Biochemist: The target is a MarR family transcriptional regulator from Bacillaceae: MPITTRRIYEDPSKDDGLRILVDGIWPRGVSKGKAQLDEWLKSVAPSKELRQWFNHENDKFEEFERLYTKELENDQKKQEGFQTLKEYAQDQKVTILFGSKETTYNHANVLARLLKENR

The starting binder is a nanobody, numbered sequentially along its chain: QVQLQESGGGLVQAGGSLRLSCAASGQTSSLKAIGWFRQAPGKEREFVALITLFGGRTYYADSVQGRFTISRDNAETTVYLQMNSLKPEDTAVYYCAAARLLSRYNPGKYDYWGQGTQVTVSS

The predicted pose of the binder on its target:
Amino acid sequence: MPITTRRIYEDPSKDDGLRILVDGIWPRGVSKGKAQLDEWLKSVAPSKELRQWFNHENDKFEEFERLYTKELENDQKKQEGFQTLKEYAQDQKVTILFGSKETTYNHANVLARLLKENR
Amino acid sequence: QVQLQESGGGLVQAGGSLRLSCAASGQTSSLKAIGWFRQAPGKEREFVALITLFGGRTYYADSVQGRFTISRDNAETTVYLQMNSLKPEDTAVYYCAAARLLSRYNPGKYDYWGQGTQVTVSS
């Protein structure tokens, strides 16, 4: 089934399928009612340490991607969160939501790529 | 670990209304959705409606869209199905179901089931 990523600040679409937030911290300026989320899958977010090291520095993204993938493989809660996304994507469209202004070099797109590779 | 109890079924004339209730008890904090399925004699169990417990989003089968409304009591894990403009083809056993993972259509993805309540719509 299709997997897409969108910023949570974009207007919800009926074509989004499941709307799942994957940030570790609730995005500033978004009410729960306006977000129209199906789930906040906080457990899958990068560790605080990894997020702080990355610090939105796009030239670190290749290494961020590698380290985040290792976190997903080695952390029990992140494994469970990723498996949840895999199960959803088998049966229905999933829109992975994130807060960052950077729409390409972010953890949501890492998750989307890994889910697509499970095919 | 989760028990579901339906109530509110019965006999009603076509065009009438019924409200079903589903009370969930036990370890309900693991649940992500509560919904309704129905099964008429000789037919497969089919999806009717669900509500997500985090965001309160609702989803409906096409056959009931606009006639049925699912809602929940935020103070308790009780879910209601308001059924208006009932038709004879709505006659079925209605099952409350709950899931630890979000899924709309597939009864096999629901972890907990109630015993069912009969709804009969006469012409």
């Amino acid at each position: 089934m299709p997997i897409t990523t969108r910023r949570i600040y974009e207007d919800p679409s009926k074509d989004d399928g499941l709307r799942i937030l994957v940030d570790g911290i609730w995005p500033r300026g978004v009410s729960k009612g306006k977000a129209q989320l199906d789930e906040w899958l906080k457990s899958v977010a990068p560790s605080k340490e990894l997020r702080q090291w990355f610090n939105h520095e796009n030239d670190k993204f290749e290494e961020f991607e590698r380290l985040y993938t290792k976190e997903l493989e080695n952390d029990q809660k992140k494994q469970e969160g990723f498996q949840t996304l895999k199960e959803y994507a088998q049966d229905q469209k999933v829109t992975i939501l994130f807060g960052s202004k950077e729409t390409t070099y972010n953890h949501a797109n890492v998750l989307a790529r890994l889910l697509k590779e499970n095919r | 670990q989760v028990q579901l109890q339906e109530s509110g079924g019965g006999l009603v004339q076509a065009g009438g209304s019924l409200r079903l209730s589903c009370a969930a008890s036990g370890q309900t904090s693991s649940l992500k959705a509560i919904g309704w399925f129905r099964q008429a004699p000789g037919k497969e169990r089919e999806f009717v409606a669900l509500i997500t417990l985090f965001g309160g989003r609702t989803y409906y089968a096409d056959s009931v869209q606009g006639r049925f409304t699912i809602s929940r009591d935020n103070a308790e894990t009780t879910v209601y199905l308001q059924m208006n403009s009932l038709k004879p083809e709505d006659t079925a056993v209605y099952y409350c179901a709950a899931a630890r993972l979000l899924s709309r259509y597939n009864p096999g993805k629901y972890d907990y089931w109630g015993q069912g309540t009969q709804v009969t719509v006469s012409s």

Structural biologist: All the structures and effects on binding here come from computation, not experiment.

Biochemist: The first step is p.Phe54Glu + p.Arg57Leu + p.Leu101Phe. In the binder's CDR2, Phe54 rests against target Lys32, Leu37, Glu39 and Trp40, and Arg57 forms a salt bridge with target Asp38. In CDR3, Leu101 touches target Tyr88. Would it bind better or worse?

Structural biologist: Far worse, by prediction, with no reliable docking. Adding an acid beside target Glu39 while removing the partner of Asp38 probably suits this acidic loop poorly.

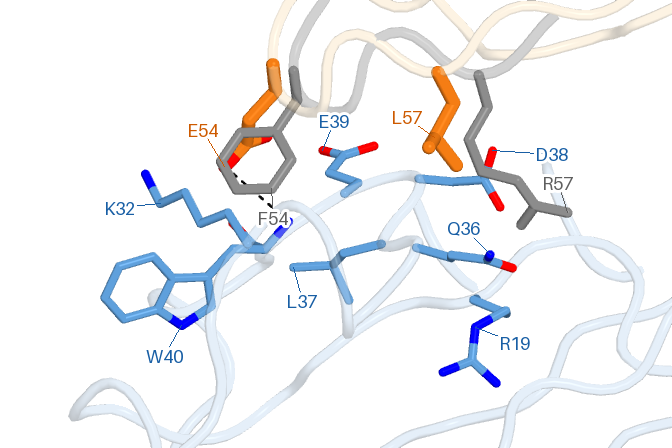
Binder p.Phe54Glu + p.Arg57Leu near target Lys32, Asp38 and Glu39, with old side chains gray, new ones orange and target residues blue. In every panel, a dashed line is a polar contact in that particular model; the text goes by what most predictions agree on, which may be fewer bonds.

Biochemist: Next is p.Phe54Val + p.Gly55Leu + p.Leu102Asn. Binder Gly55 grazes target Lys32 and Leu37, while Leu102 lies against target Leu18, Asp38 and Tyr88. True or false: this variant would outperform the incumbent, still our starting design.

Structural biologist: False, it is predicted to underperform badly, and its placement is uncertain. Shrinking one hydrophobic contact and making another polar could both contribute.

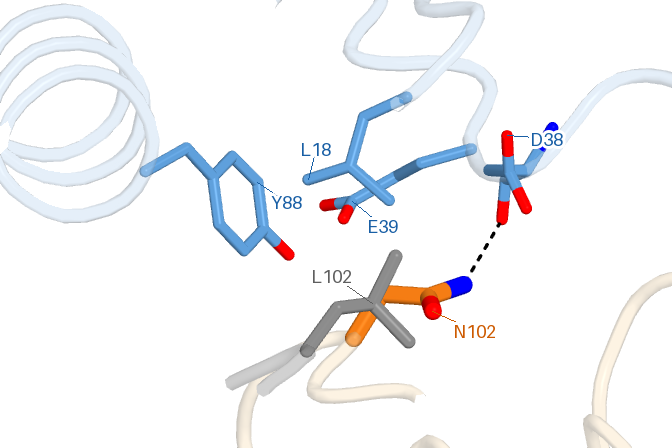
Binder p.Leu102Asn with target Leu18, Asp38, Glu39 and Tyr88.

Biochemist: Consider p.Gly55Ala + p.Leu101Val + p.Leu102Tyr, changing that glycine and both binder leucines that meet target Tyr88. Worth it?

Structural biologist: Probably not; predicted binding falls sharply, and no convincing complex emerges. Valine has less reach and tyrosine needs more room, so CDR3 may fit badly, though no substitution can be singled out.

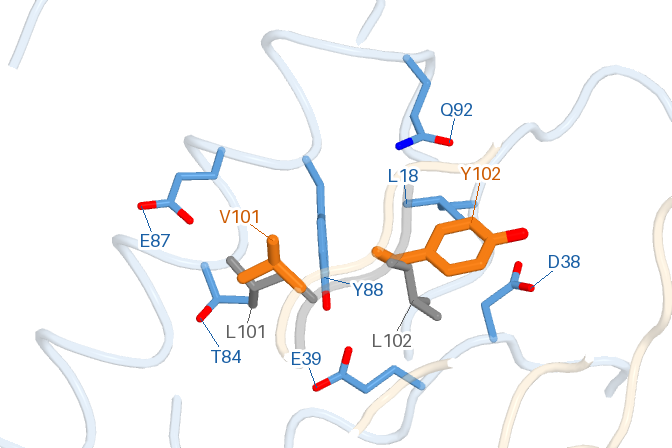
Binder p.Leu101Val + p.Leu102Tyr near target Leu18, Asp38 and Tyr88.

Biochemist: Binder Thr58, in CDR2, has no lasting contact with the target. Does p.Thr58Lys improve binding, or is it a liability?

Structural biologist: Neither; it's predicted to be neutral and isn't kept. Lysine finds no partner either, presumably leaving its charge in solvent.

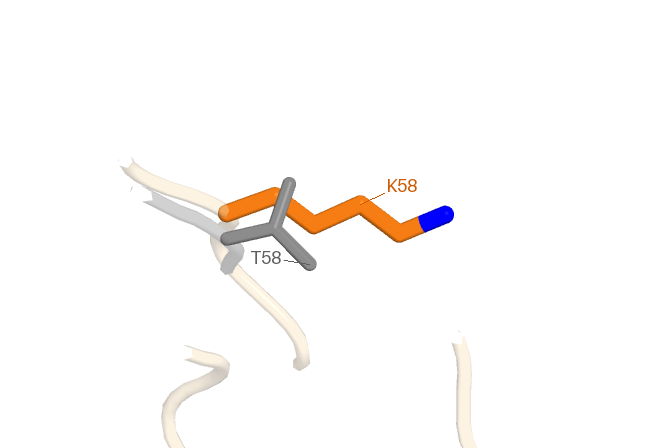
Binder p.Thr58Lys, with no target residue close enough to draw.

Biochemist: The binder's Leu101 and Leu102 meet target Tyr88, the Leu102 backbone hydrogen-bonds to Tyr88 and Gln92, and Ser103 brushes Gln92. Better or worse after p.Leu101Ile + p.Leu102Pro + p.Ser103Asp?

Structural biologist: Much worse, the prediction says, with no dependable binding mode. Proline lacks a backbone NH and restricts the loop's shape, which might disrupt those bonds.

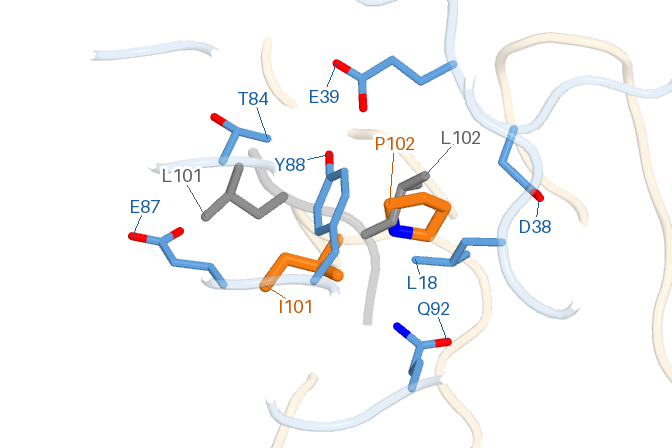
Binder p.Leu101Ile + p.Leu102Pro near target Leu18, Tyr88 and Gln92.

Biochemist: Take p.Phe54Asn + p.Arg57His + p.Leu101His, at the binder residues touching target Trp40, Asp38 and Tyr88, respectively. True or false: it would beat the incumbent.

Structural biologist: False, it is expected to trail far behind, and its position is unresolved. Two hydrophobic side chains turn polar, and the short, mostly uncharged histidine is probably a poor replacement for arginine beside Asp38.

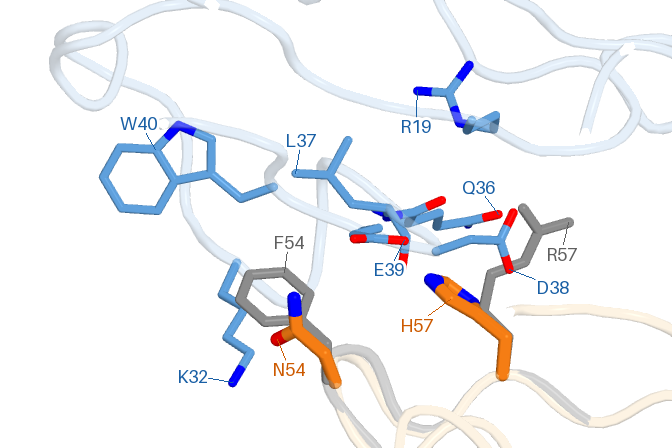
Binder p.Phe54Asn + p.Arg57His, laid onto the earlier design's pose, near target Asp38, Glu39 and Trp40.

Biochemist: The binder has its own Lys32, in CDR1, paired with target Glu39. Its CDR3 Lys109 pairs with target Asp91, and Phe54 lies against Trp40. Is p.Lys32Arg + p.Phe54Leu + p.Lys109Glu worth making?

Structural biologist: Probably not; a steep loss is predicted, without a trustworthy docking. Arginine preserves the charge, but glutamate could repel Asp91, and leucine offers less surface than the ring.

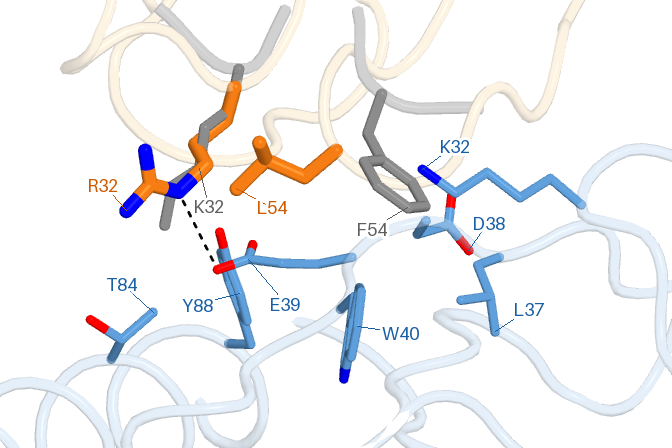
Binder p.Lys32Arg + p.Phe54Leu near target Leu37, Glu39 and Trp40.

Biochemist: Does p.Phe54Tyr + p.Gly55Glu + p.Arg57Gly help, or is it a liability? These binder positions line the target loop from Gln36 to Trp40.

Structural biologist: It's a serious predicted liability, with no settled placement. Trading a positive charge for a negative one near target Asp38 may explain it, so tyrosine itself remains hard to judge.

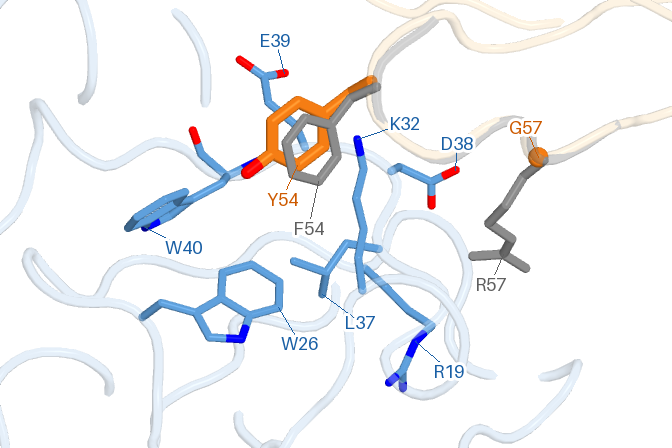
Binder p.Phe54Tyr + p.Arg57Gly, laid onto the earlier design's pose, near target Arg19, Asp38 and Trp40.

Biochemist: Binder Lys32, Arg57 and Lys109 bridge to target Glu39, Asp38 and Asp91, respectively. Would binding be better or worse after p.Lys32Arg + p.Arg57Tyr + p.Lys109Tyr?

Structural biologist: Far worse in the model, which cannot place the binder with confidence. Tyrosine can hydrogen-bond but has no positive charge, so lost salt bridges are a plausible cause.

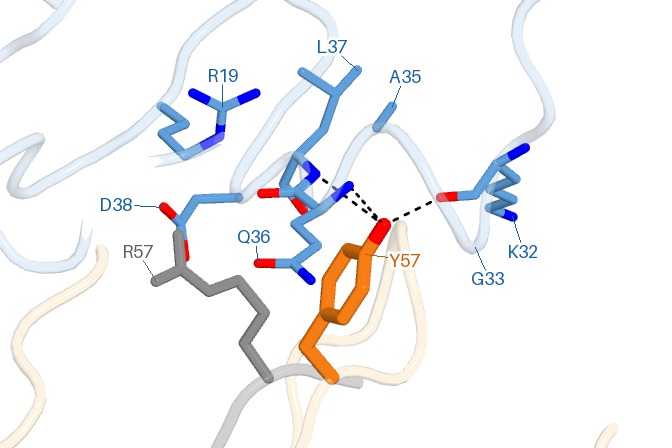
Binder p.Arg57Tyr near target Arg19, Gln36 and Asp38.

Biochemist: Binder Lys32 and Phe54 both contact target Glu39, and CDR2 Tyr59 hydrogen-bonds to Asp38. True or false: p.Lys32Gln + p.Phe54Ser + p.Tyr59Val would outperform the incumbent.

Structural biologist: False, it is predicted to do much worse, with no clear docking. A charge, an aromatic surface and a hydrogen-bond donor vanish together, and any of them could matter.

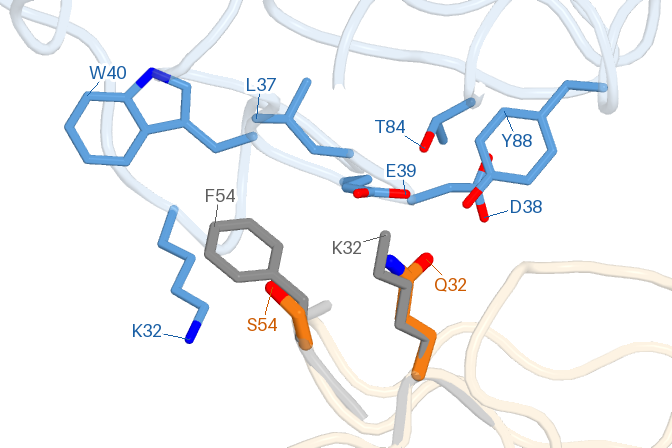
Binder p.Lys32Gln + p.Phe54Ser, laid onto the earlier design's pose, near target Leu37, Glu39 and Trp40.

Biochemist: In the binder's CDR2, Thr52 just reaches target Asp38, Gly55 grazes target Lys32 and Leu37, and Gly56 has no regular contact. Is p.Thr52Ile + p.Gly55Ala + p.Gly56Asp worth it?

Structural biologist: Probably, yes. A gain is predicted, and this becomes the incumbent. Ile52 now presses against target Asp38 and Ala55 against target Lys32, while Asp56 finds no partner. Binder Arg57 loses its packing on Asp38 but keeps the salt bridge. The added nonpolar bulk may fill gaps, though the credit can't be divided.

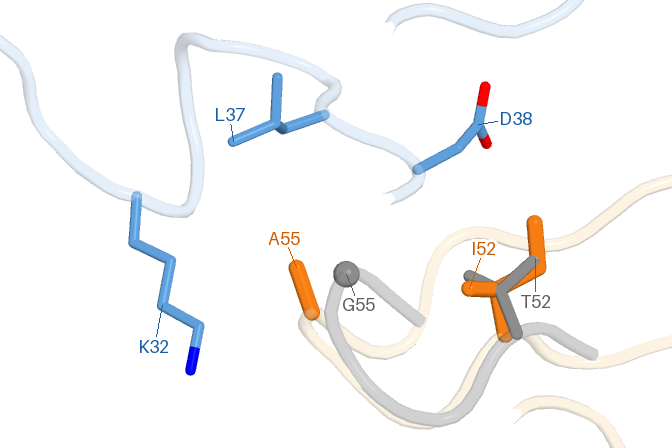
Binder p.Thr52Ile + p.Gly55Ala with target Lys32, Leu37 and Asp38.

Biochemist: Binder Pro107, in CDR3, makes no persistent target contact. Is p.Pro107Ala an improvement or a liability?

Structural biologist: Neither; predicted binding is about the same, so proline stays. Alanine makes no contact either, and the loop apparently tolerates both.

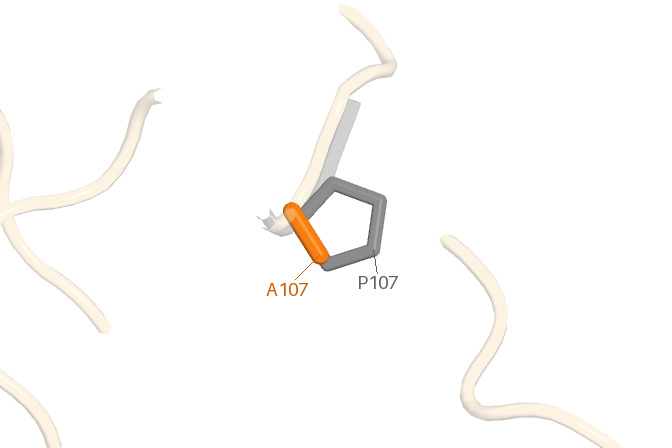
Binder p.Pro107Ala, with no target residue near enough to show.

Biochemist: Binder Lys32 pairs with target Glu39, Leu102 sits against Leu18, Asp38 and Tyr88, and Ser103 skims Gln92. Better or worse after p.Lys32Val + p.Leu102Ile + p.Ser103Gly?

Structural biologist: Worse, by prediction. Ile102 keeps leucine's contacts, Gly103 still skims Gln92, and binder Arg57 regains its packing on Asp38. Val32, however, loses hold of Glu39. That missing salt bridge is the likeliest cause, although glycine might also loosen CDR3.

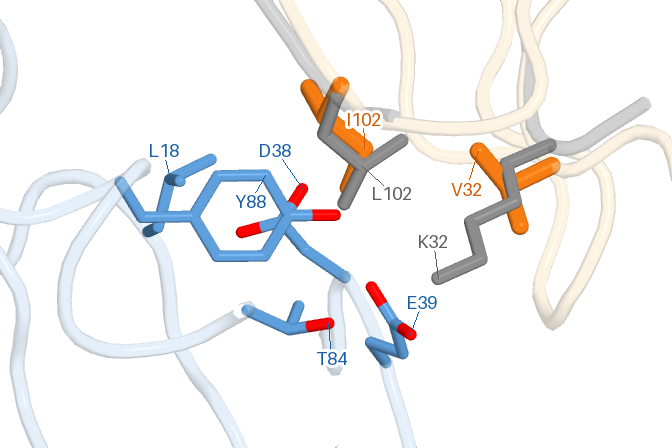
Binder p.Lys32Val + p.Leu102Ile near target Leu18, Glu39 and Tyr88.

Biochemist: Binder Leu53, in CDR2, doesn't steadily touch the target. True or false: p.Leu53Phe would outperform the incumbent.

Structural biologist: True, it is predicted to, and it takes over. Phe53 makes no steady contact itself, but binder Phe54 picks up packing against target Glu39, and CDR3 Arg104 gains a salt bridge with Asp38. The effect looks indirect, perhaps through how the loops are supported.

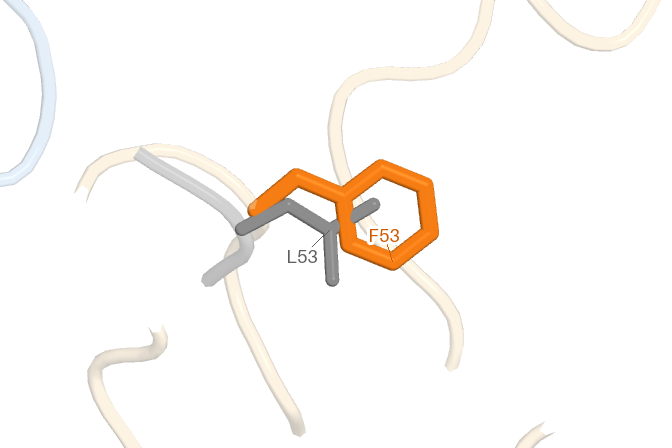
Binder p.Leu53Phe, with no target residue within drawing range.

Biochemist: Binder Ile52 contacts target Asp38, Leu101 lies on the helix bearing Thr84 and Tyr88, and Asn106 lightly touches Asp91. Would p.Ile52Thr + p.Leu101Arg + p.Asn106Asp be worthwhile?

Structural biologist: Probably not; predicted binding drops steeply. Thr52 hydrogen-bonds to target Asp38, and Arg101 hydrogen-bonds to Thr84 and pairs with Glu87. But the nonpolar packing at both positions goes, and Asp106 faces the like charge of Asp91. Binder Arg57 and Arg104 also change partners, the latter losing its bridge to Asp38. The new polar bonds apparently don't cover those costs.

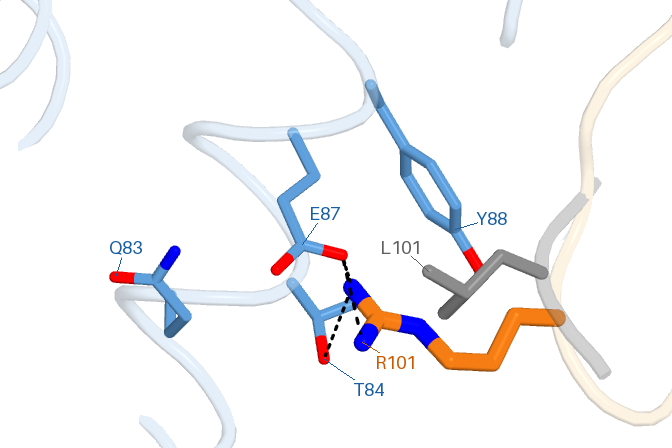
Binder p.Leu101Arg with target Thr84, Glu87 and Tyr88.

Biochemist: Binder Ala33 in CDR1 and Arg100 in CDR3 have no stable target contacts, and Ser103 brushes target Gln92. Does p.Ala33Ser + p.Arg100Leu + p.Ser103Pro improve binding, or is it a liability?

Structural biologist: It improves predicted binding and becomes the incumbent. The substituted positions make no new contacts, but binder Leu102 now reaches target Glu39. Arg104 settles against target Gly17 and Leu18, giving up its Gly17 hydrogen bond and Asp38 salt bridge. Proline may stiffen CDR3 in a useful shape, but its effect isn't isolated.

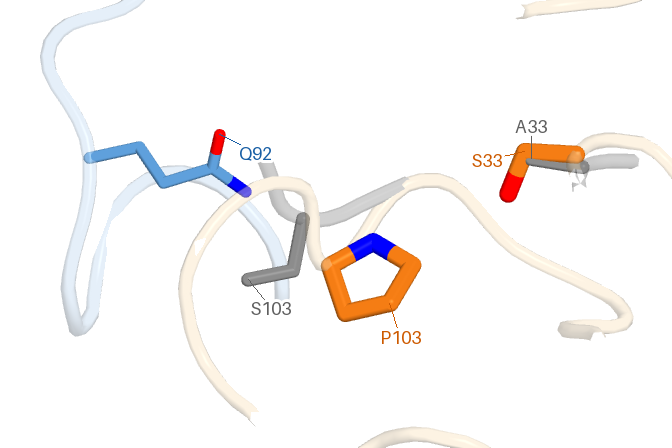
Binder p.Ala33Ser + p.Ser103Pro, shown with target Gln92.

Biochemist: Binder Phe54 now also touches target Trp26 and Asp38, Leu102 spans Leu18, Asp38, Glu39 and Tyr88, and Arg104 lies along Gly17 and Leu18 while hydrogen-bonding to Gln92. Better or worse after p.Phe54Leu + p.Leu102Ile + p.Arg104Ile?

Structural biologist: Far worse, as modelled. Leu54 misses both target tryptophans and loses the backbone bond to target Lys32. Ile102 lets go of Leu18, Glu39 and Gln92, and Ile104 loses Gly17 and the Gln92 hydrogen bond. The binder's Ala55 contact with target Lys32 and Asn106 bond to Asp91 disappear too. Hydrophobicity alone seems insufficient without the right reach and shape.

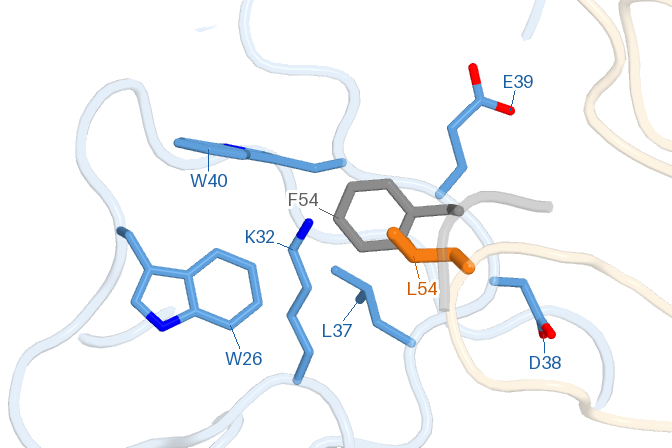
Binder p.Phe54Leu near target Trp26, Lys32 and Trp40.

Biochemist: Take p.Phe54Leu + p.Leu102Met + p.Arg104Ala, at the same binder positions facing target Trp40, Tyr88 and Gln92. True or false: it would beat the incumbent.

Structural biologist: False, it is predicted to fall far short, with no credible docking. Losing the ring and nearly all of arginine's side chain probably removes too much contact, whatever methionine contributes.

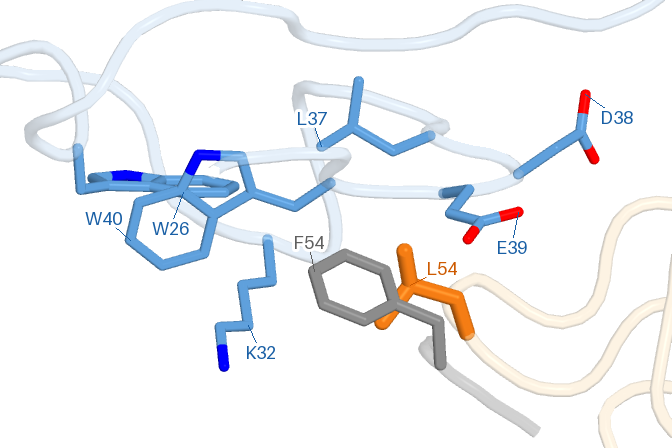
Binder p.Phe54Leu with target Trp26, Leu37, Glu39 and Trp40.

Biochemist: Which design comes out best overall?

Structural biologist: The one carrying p.Ala33Ser + p.Thr52Ile + p.Leu53Phe + p.Gly55Ala + p.Gly56Asp + p.Arg100Leu + p.Ser103Pro. It is predicted to bind far better than the start, with a confidently modelled interface: QVQLQESGGGLVQAGGSLRLSCAASGQTSSLKSIGWFRQAPGKEREFVALIIFFADRTYYADSVQGRFTISRDNAETTVYLQMNSLKPEDTAVYYCAAALLLPRYNPGKYDYWGQGTQVTVSS

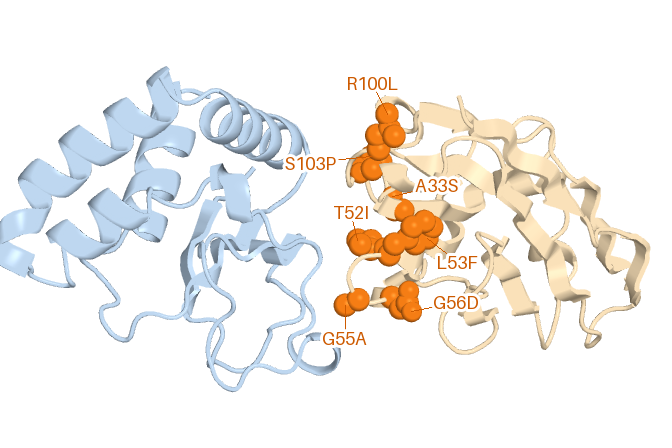
The final complex, target pale blue and binder pale orange, with side chains that differ from the start as orange spheres.

Biochemist: So what does this target want from a binder?

Structural biologist: The predictions favor nonpolar packing flanked by positive charges. On the binder, that means phenylalanine at 54 against target Trp26, Leu37 and Trp40, and leucines at 101 and 102 against Tyr88, with the backbone at 102 free to hydrogen-bond. Binder Lys32, Arg57 and Lys109 meet the target's acids: Glu39, Asp38, and Glu87 with Asp91, respectively. Binder Tyr59, Arg104 and Asn106 add hydrogen bonds to target Asp38, Gln92 and Asp91.

The predicted gains come around that core, in designs with modest nonpolar bulk at binder positions 52 and 55, phenylalanine at 53 and proline at 103. The models argue against shrinking Phe54, making the leucines polar, stripping the salt-bridging charges or placing acids opposite target Asp91. Most substitutions came in groups, so these preferences are firmer as a pattern than at any single position.